Designing a minibinder against an FMN-binding protein

The target is an FMN-binding protein from a candidate division KSB1 bacterium.

Target sequence: MIPKTNVVSAMLILGLSASMSVAGNPSGLTRQDCRQIFPGTNSSEAVRTLGSGVQWTEAWEQGSWGPAEEFRGYIFFKSQQHEGKTISVLVGVTNTGTIASVKVKGLAGVDEEFLAQFCGKSVQQNFALARTPEDLLSVPEKIRMMQGNLVLSESIVLAVNDIAPAANQVLN

Starting binder: PPLSPEERARSERINERMRRERRQRYQEAVDAEEEYPGYPFGDDEDEEEEDAPYRQLSAAEIRARYL

A model of the two together, with the target as the first chain:
Amino acid sequence: MIPKTNVVSAMLILGLSASMSVAGNPSGLTRQDCRQIFPGTNSSEAVRTLGSGVQWTEAWEQGSWGPAEEFRGYIFFKSQQHEGKTISVLVGVTNTGTIASVKVKGLAGVDEEFLAQFCGKSVQQNFALARTPEDLLSVPEKIRMMQGNLVLSESIVLAVNDIAPAANQVLN
Amino acid sequence: PPLSPEERARSERINERMRRERRQRYQEAVDAEEEYPGYPFGDDEDEEEEDAPYRQLSAAEIRARYL
Repeated sequence: MIPKTNVVSAMLILGLSASMSVAGNPSGLTRQDCRQIFPGTNSSEAVRTLGSGVQWTEAWEQGSWGPAEEFRGYIFFKSQQHEGKTISVLVGVTNTGTIASVKVKGLAGVDEEFLAQFCGKSVQQNFALARTPEDLLSVPEKIRMMQGNLVLSESIVLAVNDIAPAANQVLN
Repeated sequence: PPLSPEERARSERINERMRRERRQRYQEAVDAEEEYPGYPFGDDEDEEEEDAPYRQLSAAEIRARYL
């Protein structure tokens, strides 16, 4: 009747193999994202997801084909909702636990001077937002809010603070 | 801010450990004849697709290029 049984089996096998091969980066983290967090990055590991929902990978600079490699740092991120949009706060952390950079994906025009306030500080520092000038007089290391955007400022600070347990688990 | 000499030494020791561990993961993938999930961004296929998913490395590619 039909010598098609082998064809159906082969199509199913190929379909499963193709699906498994494509699932290497379900997070939406891109090559450009990695380069923006750690300039010079040209290689990474697969994205891993922790029980908290924080995702992370390793960013590497690899020389010409061969053994020369330099670890640039970790990239931690988590998707969240902001005003009905999905955004991600990406935090680059060095091998000593220092924040190298913070970027926001999914929103244009986020104030870079605000994001730069995190740089050079420990990822384990529990950041607090300064909402008034008086906050800065009493605790000068607080993060100054973006003018006119308290809600986004709070969301970003909270997202960066959420990285600390993940960074502790990954860096040991 | 620049690292102190002690912080730099620690950072370099961590990097050496990270390189050994990554090379071991490469070797494990080769031994198992599995694709490695890492992605070298220098491949030309991603120039027009910045959001492209990672390309898996075959055991043969790992053996030829990283080991």

All structures and binding effects described here, however believable, are computed predictions rather than measurements.

1. What does E45Q+Y54M do to the starting binder? The predicted effect is neutral, so the start remains the current lead. Binder position 45 has no lasting contact either way. Methionine gives up Y54's hydrogen bond to target S44 and its packing against target V47, and the binder shifts at no apparent cost.

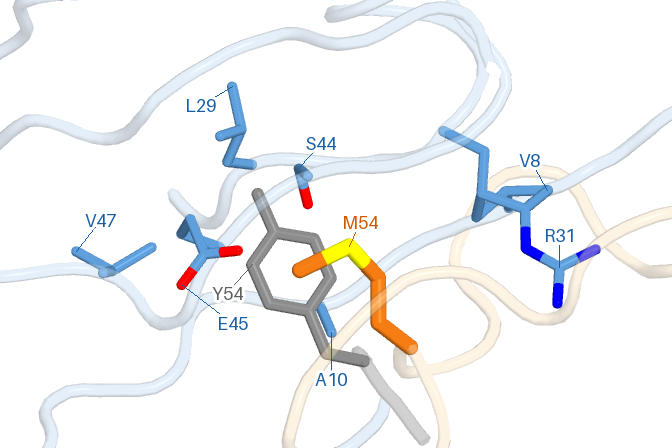
Y54M near target S44, E45 and V47, with the old side chain gray, the new one orange and target residues blue. Each close-up shows one of several predicted models, with close polar atoms joined by dashes; the text goes by what most predictions agree on, which may be fewer bonds.

2. How does F41N fare? The calculation is indifferent, and the swap is dropped. In the binder's loop, F41 lies against target R31, C34 and T41 through S43, while asparagine only grazes target Q62. The contacts do not explain why this loss is tolerated.

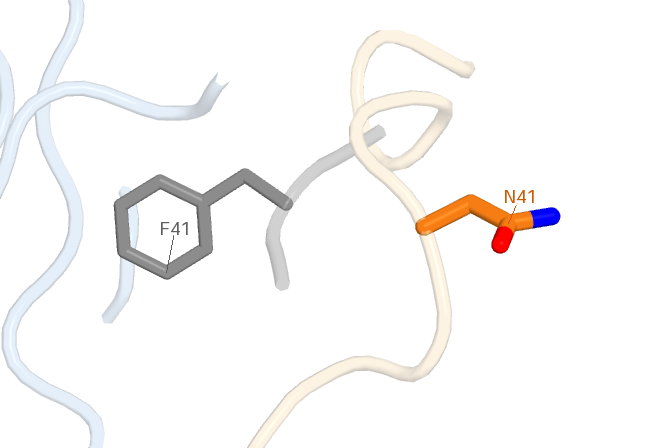
F41N, with the old binder laid onto the new pose and no target residue close enough to draw.

3. What about M18I+R19M, in the first helix? This mutant is disfavored. Isoleucine still touches target W60 and F71 but no longer reaches E58 and Y74, while the binder's M19 loses arginine's hydrogen bond to the target E69 backbone. The pose shifts, and either shorter reach or lost bonding could be responsible.

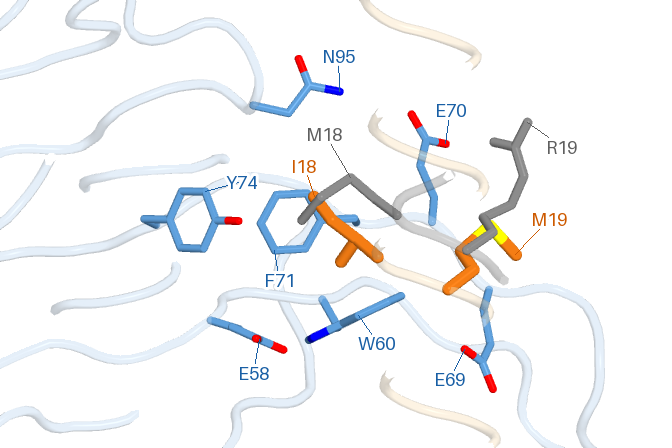
M18I+R19M beside target E58, W60, E69, F71 and Y74.

4. What comes of Y26H+Y39H+R65K? The predicted effect is negative. The binder moves, and its H39 gains a backbone hydrogen bond with target S44. However, its K65 loses arginine's contact with target W65 and the backbone bond to target G66, which may outweigh that gain.

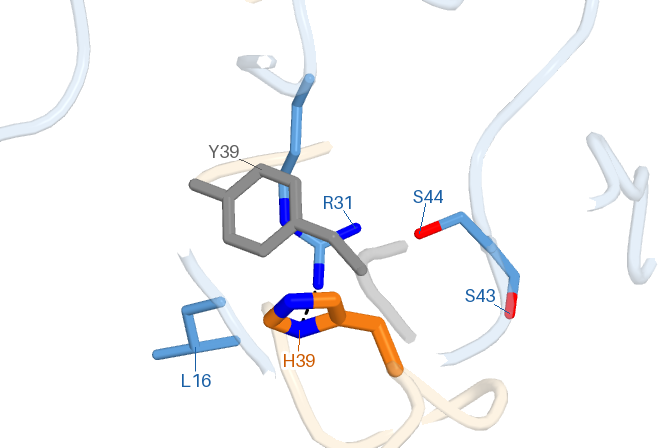
Y39H near target R31, S43 and S44.

5. Does removing a hydroxyl with Y54F matter? The prediction hardly changes, so the current lead stays. Without the hydrogen bond to target S44, the ring settles against target R31, C34 and N42 through S44 in a shifted pose. Binder F41 leaves part of that patch, suggesting that one ring substitutes for the other.

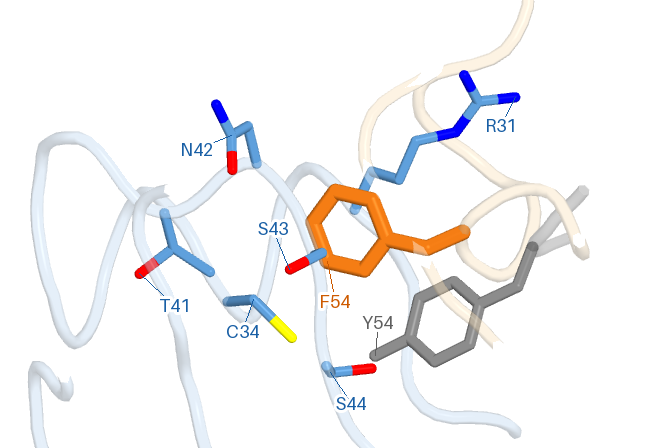
Y54F by target R31, C34 and S44, with the old binder laid onto the new pose.

6. How is S11D+P37R+F41Y received? The calculation strongly disfavors it and cannot place the binder reliably. Previously, binder S11 hydrogen-bonded to target N95, binder P37 touched target A46, and binder F41 lay against target R31. With no dependable new contacts, the cause stays unresolved.

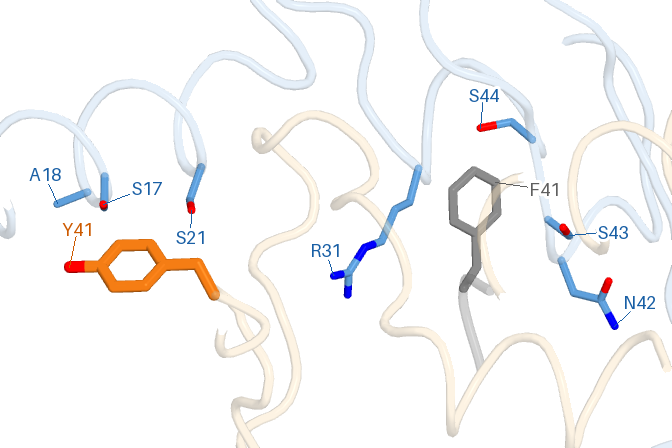
F41Y near target R31, N42 and S43, with the mutant laid onto the earlier pose.

7. What happens with G38M+F41P+P53E? The predicted effect is positive, making this the current lead. Proline 41 leaves target R31 for target Q62, G63 and S64, while the binder's M38 and E53 contribute little contact. Elsewhere, binder R22 gains a salt bridge to target E69, and binder Y26 a hydrogen bond to target Q62. A stiffer loop may help, though no swap is isolated.

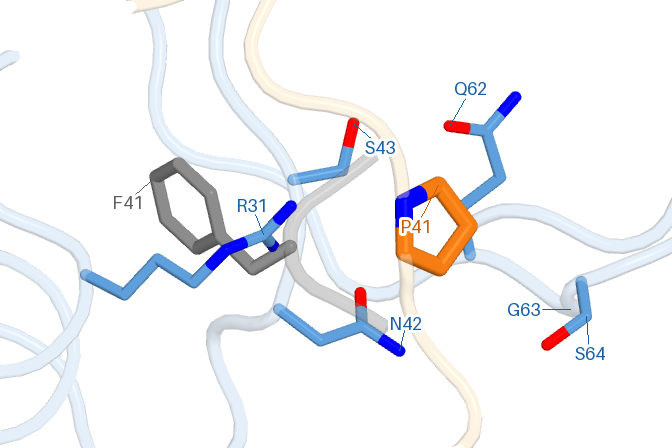
F41P near target N42, Q62, G63 and S64, with the old binder laid onto the new pose.

8. Where does N15Q+M18E+Y66W take the design? It is heavily disfavored, and no trustworthy pose emerges. In the current lead, M18 nestles among target E58, W60, F71 and Y74. Glutamate would put a negative charge beside an acid and aromatic rings, a plausible penalty, although the other swaps may also contribute.

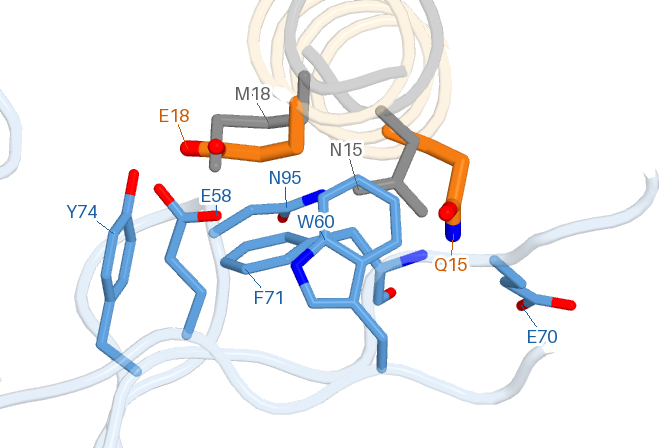
N15Q+M18E near target E58, W60, F71 and N95, with the mutant laid onto the earlier pose.

9. And Y26L+P41F? The calculation disfavors the pair. Leucine cannot make tyrosine's hydrogen bond to target Q62. Phenylalanine returns to target R31 but abandons target Q62 through S64, and binder R65 lets go of target W65 and G66. A new salt bridge from binder R23 to target E69 apparently fails to compensate.

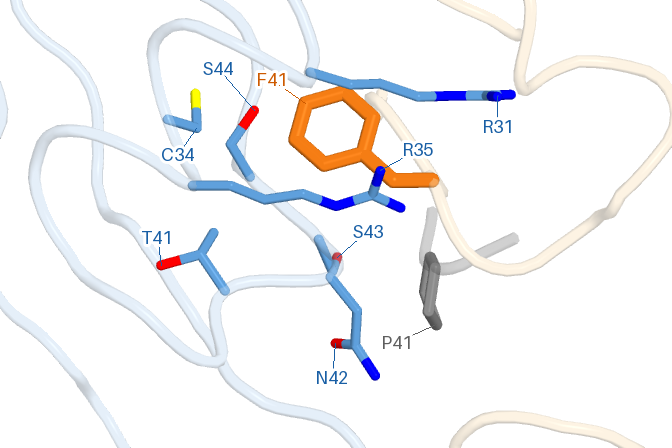
P41F by target R31, T41, N42 and S43, with the old binder laid onto the new pose.

10. What does Y66S do in the second helix? Its predicted effect is strongly negative. Tyrosine rests on target Q62, whereas serine finds no stable partner. The binder shifts and loses hydrogen bonds from its Y26, Y39 and P40, suggesting that this tyrosine steadies distant parts of the interface.

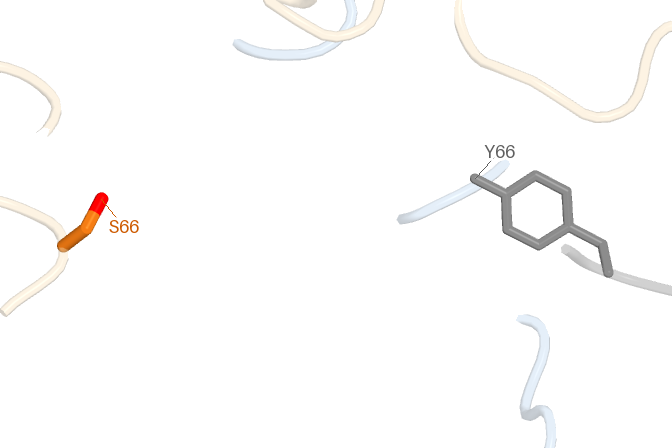
Y66S, with the old binder laid onto the new pose and no target residue within drawing distance.

11. How does Y66T compare with the current lead? It is strongly disfavored. Threonine merely brushes target P67, the pose moves, and binder R22 and Y26 lose their hydrogen bonds to target Q62. Like serine, it seems too small to replace tyrosine.

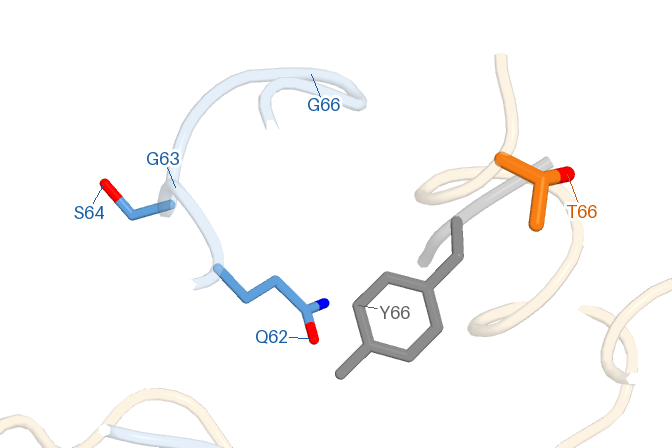
Y66T near target Q62, G63, S64 and G66.

12. What follows from Y39I+G42P? This mutant is favored and becomes the current lead. On the binder's strand, isoleucine retains backbone bonds to target S43 and S44 and adds packing against target T30 and R31. Proline meets target R31 and N42 and makes a backbone bond to target S64. Closer packing and a less flexible loop could both contribute.

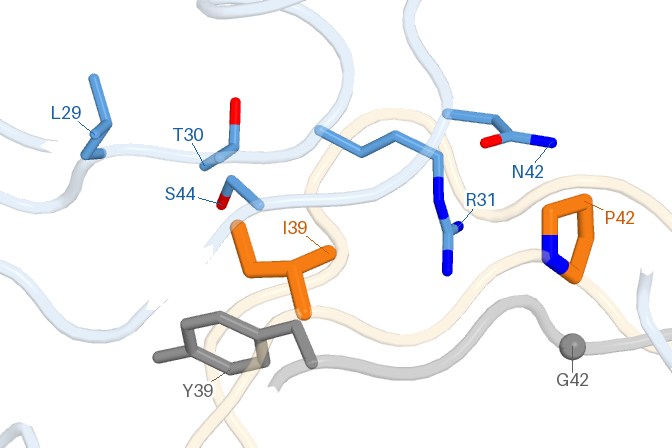
Y39I+G42P beside target T30, R31, N42 and S44.

13. What is the verdict on R19Y+I39Y+R65I? The predicted effect is negative. Binder Y19 gains hydrogen bonds to the target backbone at E69 and F71. But the pose shifts, binder Y39 leaves target T30 and R31, and binder I65 loses target W65 and G66. The losses seem to dominate.

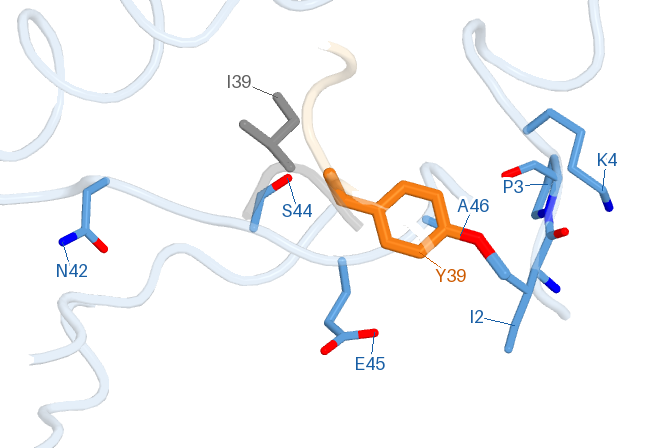
I39Y near target S44, E45 and A46.

14. Does P40H+D44Y make a difference? Yes, the calculation disfavors it. Histidine preserves the backbone bond to target R31, and binder position 44 still lacks a steady partner. Small gains and losses elsewhere offer no clear explanation.

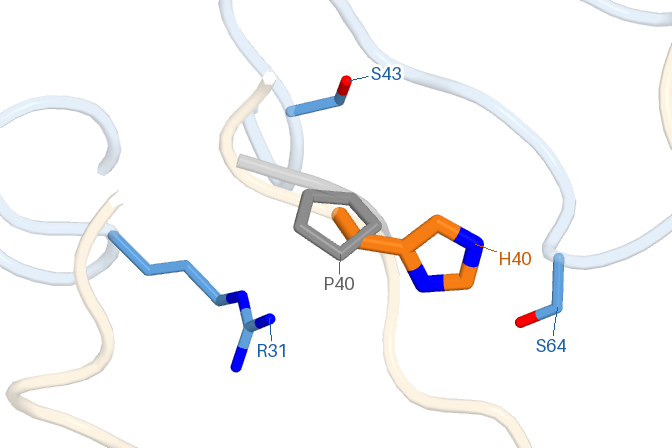
P40H beside target R31, S43 and S64.

15. How does N15Q+P40I+P42W turn out? The predicted effect is sharply negative. Glutamine trades the hydrogen bond to target N95 for one to the target F71 backbone. Replacing the prolines costs backbone bonds to target R31 and S64, and the bulkier residues only skim the surface, perhaps because the loop loses its shape.

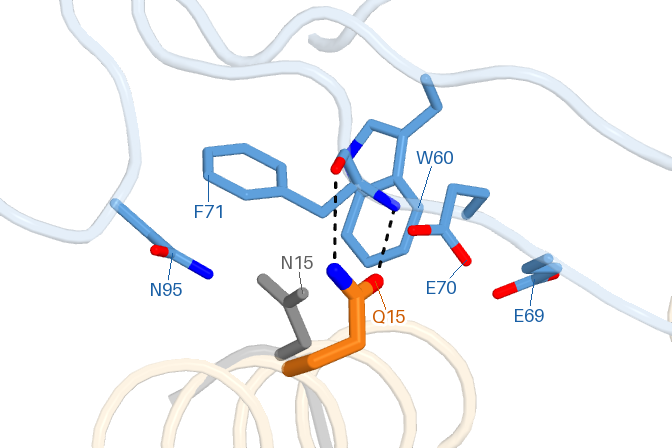
N15Q near target E70, F71 and N95.

16. What does Y54F do in this background? The calculation has no real preference, so tyrosine stays. Phenylalanine loses hydrogen bonds to target S44 and E45 but still lies against target E45, A46 and V47. The hydroxyl appears dispensable.

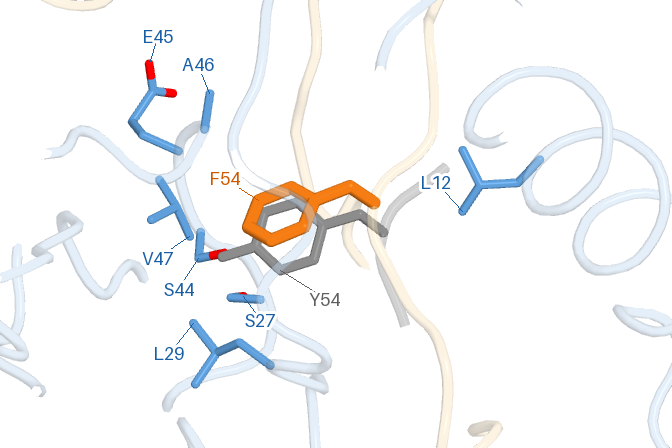
Y54F among target L29, S44, E45, A46 and V47.

17. What about P37E, on the binder's strand? The swap is favored and joins the current lead. Glutamate touches target A46 just as proline did, and binder L3 gains contact with target T96. The local contacts do not explain the improvement.

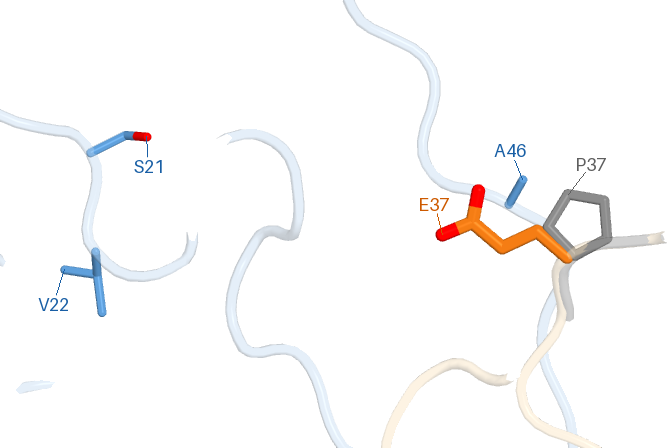
P37E near target S21, V22 and A46.

The best design carries P37E+G38M+Y39I+F41P+G42P+P53E and is strongly favored by the calculation over the start.

Final binder: PPLSPEERARSERINERMRRERRQRYQEAVDAEEEYEMIPPPDDEDEEEEDAEYRQLSAAEIRARYL

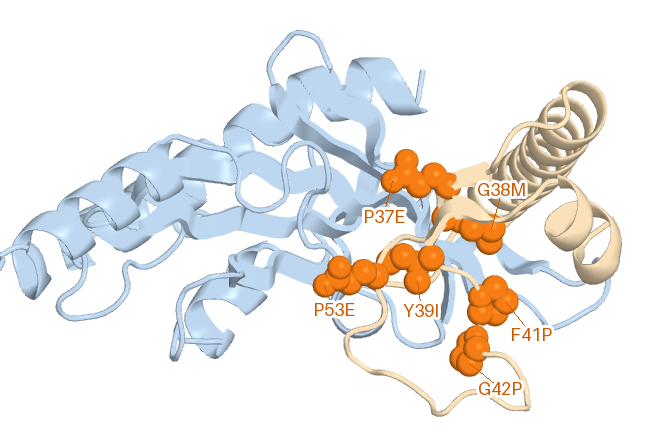
The final complex, with the target pale blue, the binder pale orange and changed side chains as orange spheres.

For this target, the predictions favor a first helix with a long, nonpolar M18 against target W60, F71 and Y74. The helix also keeps small polar S11 and N15 for target N95, and positive R22 and R25 for the target's acidic E45, E58 and E69, though none of these is tested alone. Around target Q62, the favored arrangement has a hydrogen bond from binder Y26 and packing from binder Y66, with binder R65 against target W65.

Along the binder's strand and loop, the predictions favor glutamate at 37, isoleucine at 39 and prolines at 40 through 42, in a segment that makes backbone bonds to target R31, S44 and S64. Binder position 54 tolerates other large hydrophobic residues. The clearest thing to avoid is a small polar replacement for binder Y66. Combinations that replace the binder's M18, P40 or R65 are also disfavored, although their swaps cannot be judged separately.